A tyrosine on a helix of the target, ADP-ribose 1''-phosphate phosphatase from Dikarya, offered an aromatic ring to the binder at a site otherwise rich in aliphatic side chains, acidic groups and accessible backbone. The binder was a minibinder of 71 residues, and each trial mutated the best design so far, called the parent sequence. Nothing was measured: the structures were predicted, and every outcome was inferred from them.

Target sequence: MIKYIKGDLFTHTPSSRSAISIFAHACNCRGSWGGGIATVFYRKFPSAYKIYADYCSTHADDPSKLLGTTLLIPSSSSDPGNENGQKIVYVACLFTSDFYGKKKLTPGDIAANTDLSMKDLDTQLESLKEEKEIESTDQGEVVVNMPKINAGLFAVPWEITEDVLNKFNNLHINVYVVD

Starting binder sequence: MSDKLTKEEEKKLKKFVKEVAKELGYTEKEEKKGYEALKKRQEVYKKRGRTSIPSKASIMIQMRAIILASR

Co-folded model of the target and the binder:
Amino acid sequence: MIKYIKGDLFTHTPSSRSAISIFAHACNCRGSWGGGIATVFYRKFPSAYKIYADYCSTHADDPSKLLGTTLLIPSSSSDPGNENGQKIVYVACLFTSDFYGKKKLTPGDIAANTDLSMKDLDTQLESLKEEKEIESTDQGEVVVNMPKINAGLFAVPWEITEDVLNKFNNLHINVYVVD
Amino acid sequence: MSDKLTKEEEKKLKKFVKEVAKELGYTEKEEKKGYEALKKRQEVYKKRGRTSIPSKASIMIQMRAIILASR
């Protein structure tokens, strides 16, 4: 289920303060959070940025091998986005586009990578839920918080991404919209 | 099934995980947890047609994230 929320993603707080919140965004495979909402992720979760950038560097010989996967990163309690440790945020890096590849990915290619990366995230969240309290609905759906992914620098019309996300019925997806 | 790791793939993954756990000072419990999580993940990727085990450096970064999440 997709729920649209007017507001700032980075203010999201689960009803249980001990629960892990999942903040997802679409990432390039080159280790750069230098544009769009990624710059806010960089400022709010610098510890997660470091892990993401290091991970991309280990695939520098063929960054496209990251496409369709997800890196799920526990952020440091000292990161600004965790508000002095009053929140527990894991950043989910969805590798949906190789922004610097030889061939520019089409919206269809990015949608396919979004589907695969979301399936990878879902699998990782199932495993994590067995060991940790993750923000979930009363129906047991894991909550995933995100912006309108792929709609910024990757320039994919949101409706294409929305169609992909609608397939994940076991997730509660909060899409934060700023106006 | 065809989406399971071969004996050679398991051996390579297990070797890298063991080396990484030693280098990072992980316990045997943490090493086992990291291996099982990575094996499950690699079997999903193999189902999608990705057959190569990641580099030791990539496994190190992934294990750091997995172990941080388990604490």

Trial 1 combined the binder mutations R50V, A57K and I61Y. Loop residue R50 had hydrogen-bonded to the backbone of target K65 and L67, while in helix 3, A57 had rested on target T58 and I61 on D54 and Y55. The predicted effect was negative. The variant could not be placed reliably, perhaps owing to lost hydrogen bonds or crowding along helix 3.

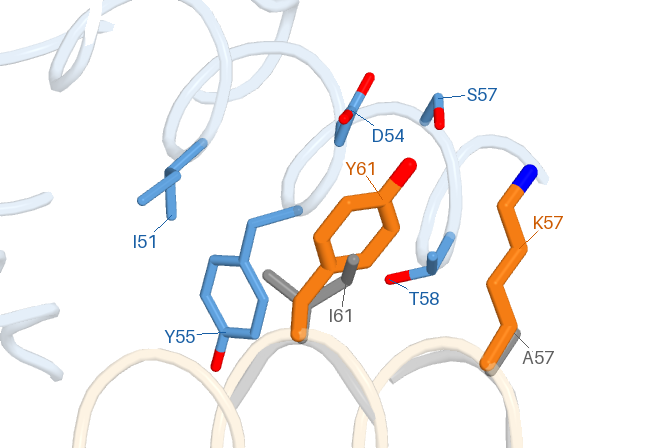
I61Y and A57K overlaid on the parent pose near target D54, Y55 and T58, with old side chains gray, new ones orange and target residues blue. Only one of the repeated predictions is pictured each time, with dashes for its possible hydrogen bonds; the text follows the consensus of the predictions, so the two can differ.

In trial 2, R41L replaced a helix 2 arginine that hydrogen-bonded to target Q124. The mutation was computed to be unfavorable. The binding mode became uncertain, possibly because leucine offers nothing to polar neighbors.

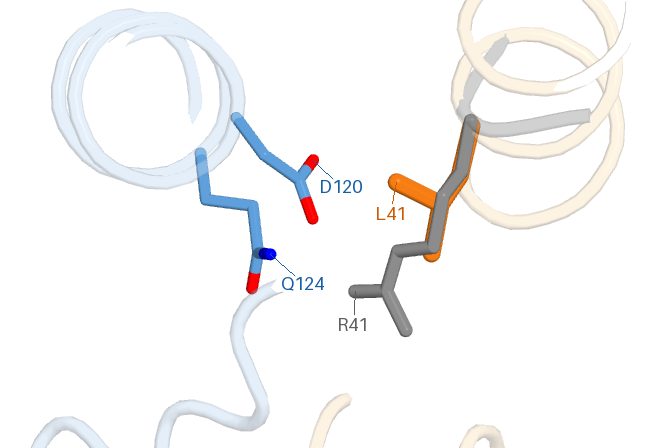
R41L overlaid on the parent pose beside target D120 and Q124.

Trial 3 introduced T27S in a loop and V44A and R48A in helix 2. Only R48 had engaged the target steadily, lying against L116 and hydrogen-bonding to the backbone of G68 and L116. Together they had a negative predicted effect, and no dependable complex emerged. Losing the arginine was a plausible cause, but was not isolated.

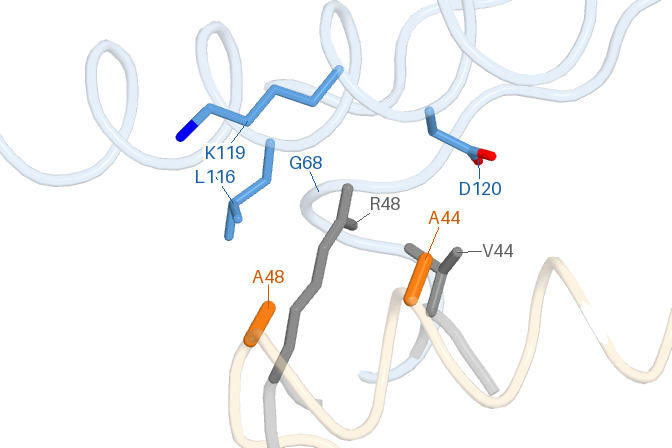
R48A and V44A with target G68, L116 and D120.

The binder's terminal residue, which made a backbone hydrogen bond with target K132, was mutated in trial 4 (R71Y). This was computed to be unfavorable and left the binder's placement in doubt. Tyrosine retains the same backbone, so that contact did not explain the result.

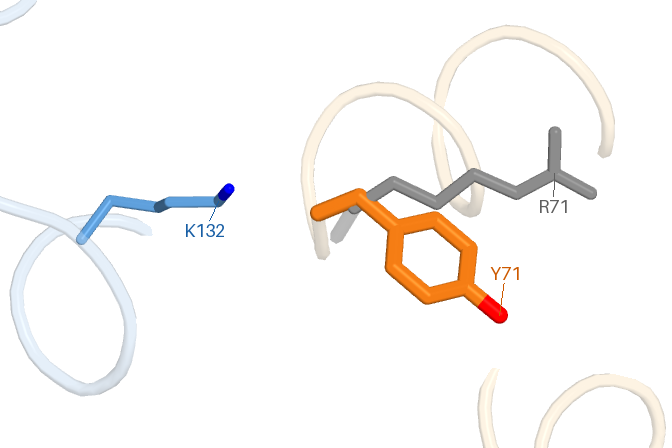
R71Y beside target K132.

Trial 5 tested R48K, at the arginine that reached target G68 and L116. The predicted effect was negative, with no well-defined complex. Since lysine keeps the charge, the position probably depended on arginine's flat guanidinium group, which can bridge backbone carbonyls.

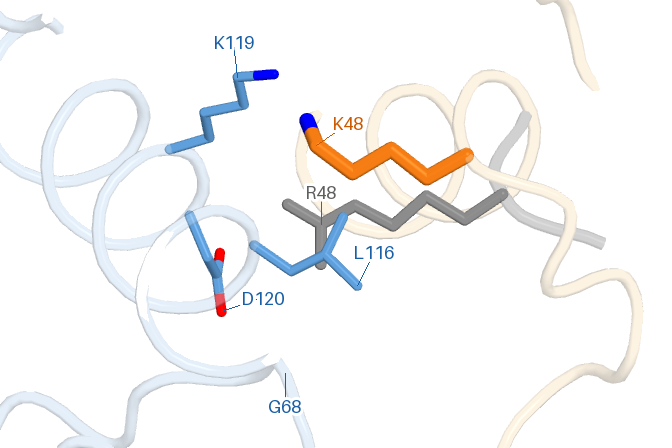
R48K with target G68, L116 and D120.

In trial 6, I61V shortened the helix 3 side chain lying against target D54 and Y55. It was computed to be strongly favorable and entered the parent sequence. Valine touched the same residues, so the gain may have come from a better fit, with a smaller hydrophobic group letting the helices settle together.

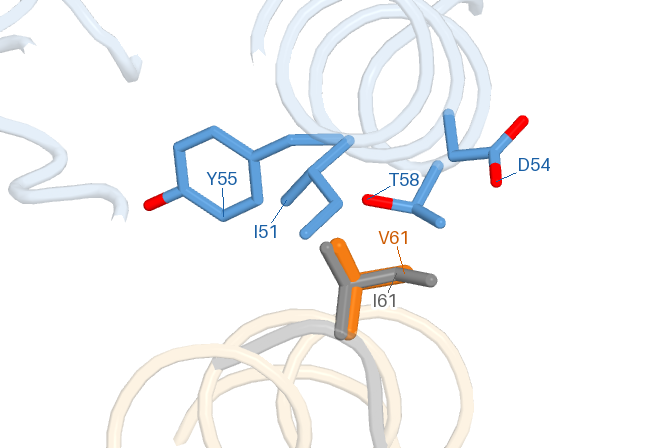
I61V against target I51, D54 and Y55.

Trial 7 made Q62R in the adjacent binder residue, which also leaned on target Y55. The predicted effect was strongly negative. No reliable arrangement was found, suggesting that a longer, charged side chain fitted poorly against the ring.

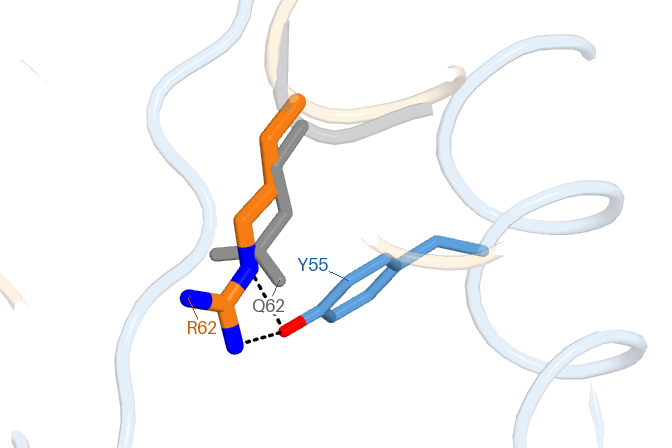
Q62R beside target Y55.

With A57G, trial 8 removed the methyl group that rested on target T58. The change was computed to be favorable and was carried forward. Glycine only grazed T58. Although it usually costs helix stability, here it may have relieved a tight approach to the target.

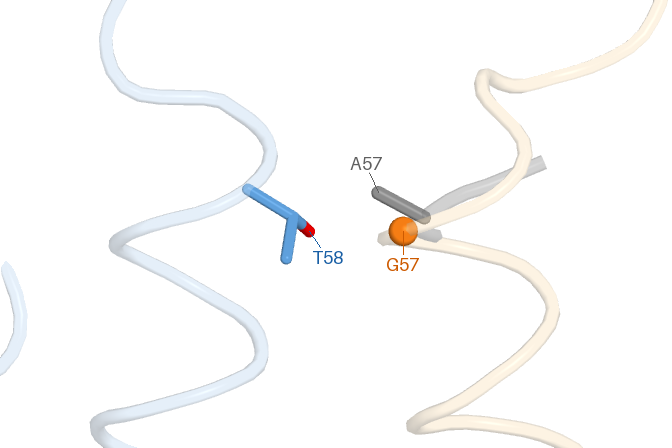
A57G beside target T58.

Trial 9 joined S55P, in a loop, to R64I and A65V in helix 3. S55 had brushed target T58, R64 had formed a salt bridge with D54, and A65 had scarcely reached L72 and P74. The predicted effect was positive, and all three entered the parent sequence. V65 now nestled against target I51, I73 and P74, while P55 skimmed T58 and H59. I64 had no lasting contact, and binder R41 lost its hydrogen bond to target Q124. Better hydrophobic packing may have outweighed the polar losses, although no mutation could be credited alone.

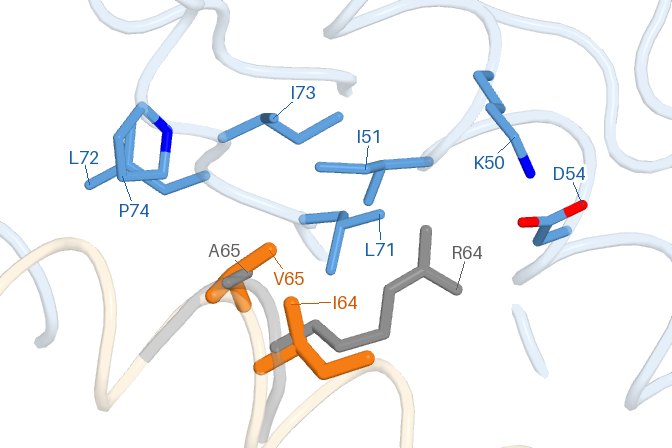
A65V and R64I with target I51, D54, I73 and P74.

Helix 2 received A37L, R41Q and Y45Q in trial 10. A37 had no steady partner, R41 lightly touched target Q124, and Y45 lay against T69 and D120, hydrogen-bonding to the latter. The set was computed to be strongly unfavorable. L37 grazed target S127 and Q41 rested on Q124, whereas Q45 kept only T69. Losing the hold on D120 probably contributed.

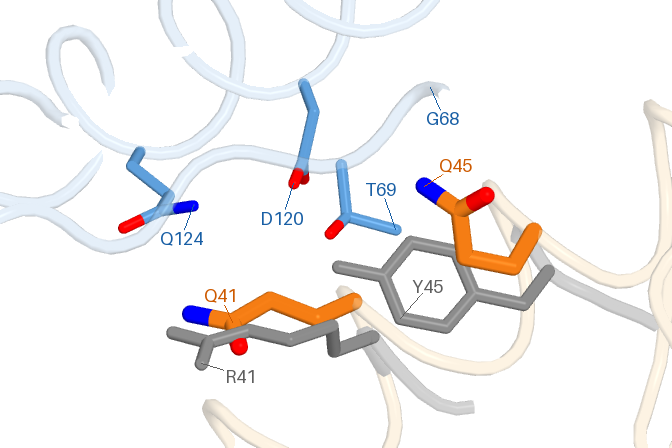
Y45Q and R41Q with target T69, D120 and Q124.

In trial 11, R41E reversed the charge of the residue brushing target Q124. Its predicted effect was large and negative. The binder had no convincing placement, consistent with repulsion between glutamate and nearby target D120.

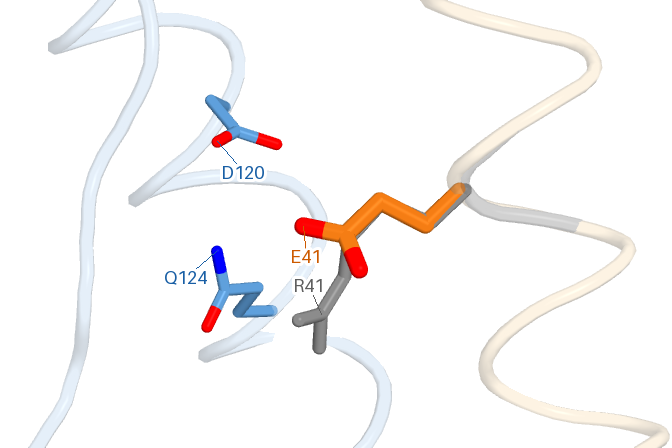
R41E overlaid on the parent pose near target D120 and Q124.

Trial 12 comprised K33Y in helix 2 and G57T and S70D in helix 3. K33 had formed a salt bridge with target E131, while G57 and S70 had just reached T58 and K132, respectively. The combination was computed to be highly unfavorable. Y33 lay against target E131 and hydrogen-bonded to it, but D70 brought a like charge close. T57 pressed on target T58, and binder V65 lost its packing against P74. Both poorer electrostatics and a displaced helix 3 were plausible causes.

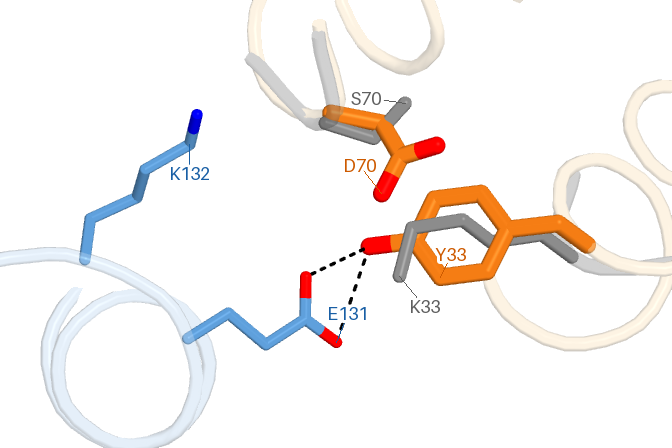
S70D and K33Y with target E131 and K132.

Trial 13 applied K4S, G57Y and V61I. Loop residue K4 had no regular contact, G57 skimmed target T58, and V61 sat against D54 and Y55. A strongly negative effect was predicted, and the complex was poorly defined. Added bulk at binder positions 57 and 61 was the likely reason, given that trimming each had helped.

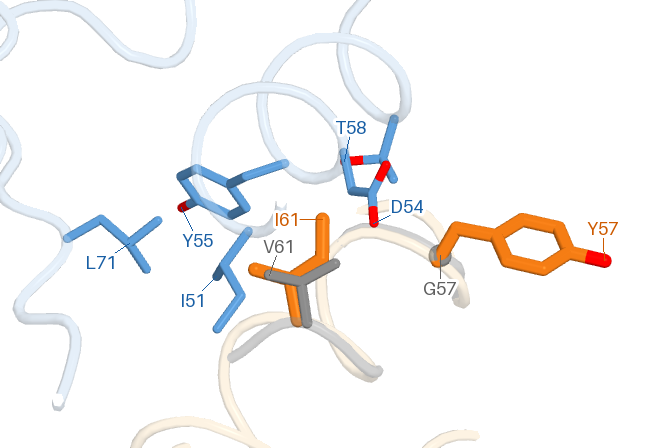
V61I and G57Y overlaid on the parent pose near target D54, Y55 and T58.

Y45E, S58N and A69F made up trial 14. Y45 had engaged target T69 and D120; in helix 3, S58 had touched and hydrogen-bonded to H59, and A69 had rested on Y90. These mutations were computed to be strongly unfavorable, yielding no trustworthy pose. An acid near target D120, a disturbed bond to H59 or crowding at Y90 could each have been responsible.

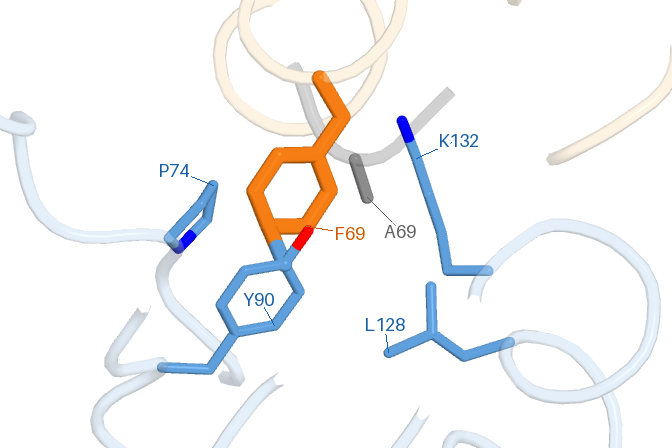
A69F among target P74, Y90, L128 and K132.

In trial 15, V61N altered the side chain seated on target D54 and Y55. The predicted effect was strongly negative, and the binder's position became uncertain. Asparagine is close to valine in size but polar, which suggested that the position needed hydrophobicity as well as compactness.

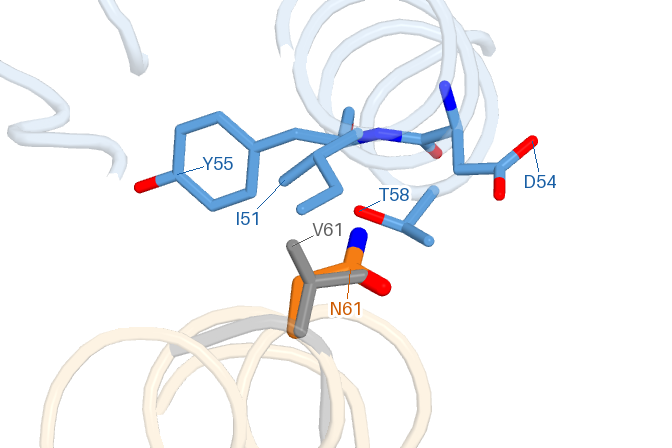
V61N overlaid on the parent pose near target I51, D54 and Y55.

Trial 16 took R41Q alone, replacing the arginine that grazed target Q124. It was computed to be unfavorable. Glutamine made only glancing contact with target D120 and Q124. Alongside the leucine and glutamate results, this implied that positive charge near D120 was useful even without a steady salt bridge.

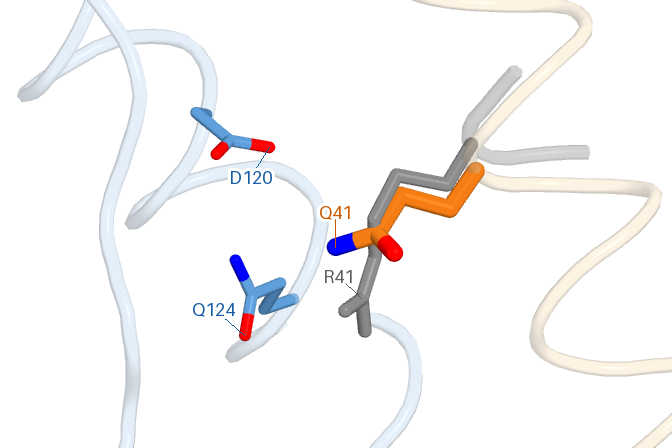
R41Q beside target D120 and Q124.

Trial 17 isolated Y45Q, at the tyrosine that covered target T69 and hydrogen-bonded to D120. Here the predicted effect was negative. Q45 scarcely reached either residue, while binder R41 gained a salt bridge with target D120 and a hydrogen bond to the backbone of T70. These evidently did not make up for the tyrosine's broad ring and hydroxyl.

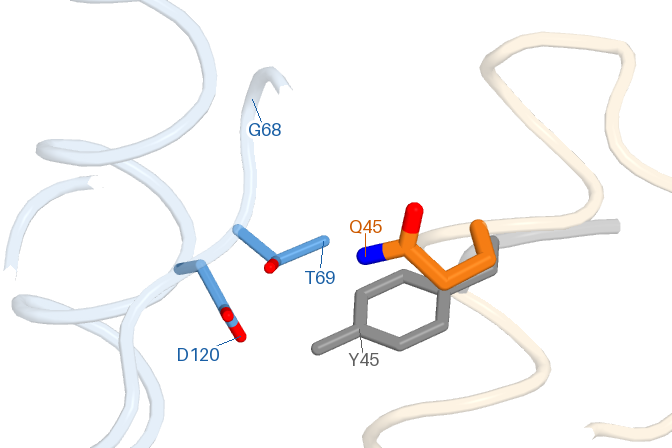
Y45Q with target G68, T69 and D120.

In trial 18, V44A shortened a helix 2 residue with no persistent target contact. The mutation was computed to be strongly unfavorable, and no reliable complex resulted. Interface contacts did not explain this; valine may have supported the binder's fold or neighboring side chains.

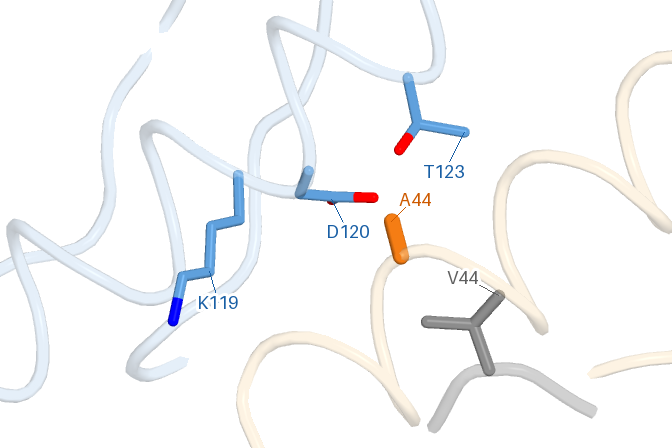
V44A overlaid on the parent pose near target K119, D120 and T123.

The best design overall was that of trial 9, carrying S55P, A57G, I61V, R64I and A65V. Relative to the start, their combined predicted effect was strongly positive, and the interface was modelled with confidence.

Final binder sequence: MSDKLTKEEEKKLKKFVKEVAKELGYTEKEEKKGYEALKKRQEVYKKRGRTSIPPKGSIMVQMIVIILASR

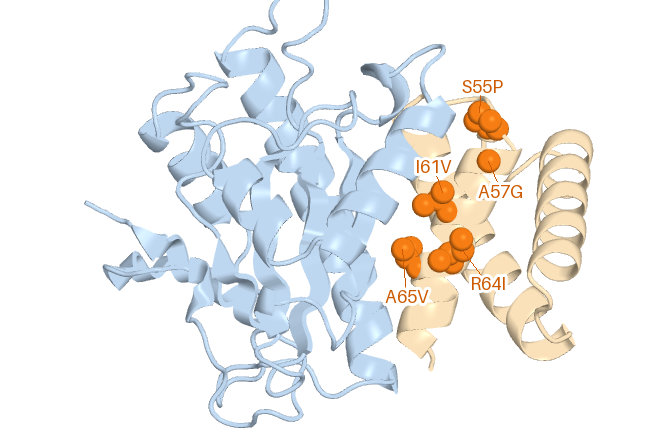
The final complex, with the target pale blue, the binder pale orange and side chains that differ from the start as orange spheres.

Along binder helix 3, the predictions favored compact side chains: glycine at 57 opposite target T58, and valine at 61 against D54 and Y55, with Q62 retained beside the ring. Valine at 65 met the hydrophobic patch of target I51, I73 and P74, although it was tested only in combination. Binder S58, L68 and A69 completed this face against H59, P74 and Y90, respectively, and the backbone hydrogen bond between binder R71 and target K132 persisted.

Along helix 2 and the following loop, the predictions favored arginine at 41 near target D120, tyrosine at 45 on T69 and D120, arginine at 48 for the backbone of G68 and L116, and valine at 44 despite its lack of steady contact. The best design also kept R50 on the target backbone at K65 and L67, and K33 paired with target E131. The predictions argued against extra bulk at binder positions 57 and 61, a polar residue at 61, and acidic side chains near target D120 or, less certainly, E131.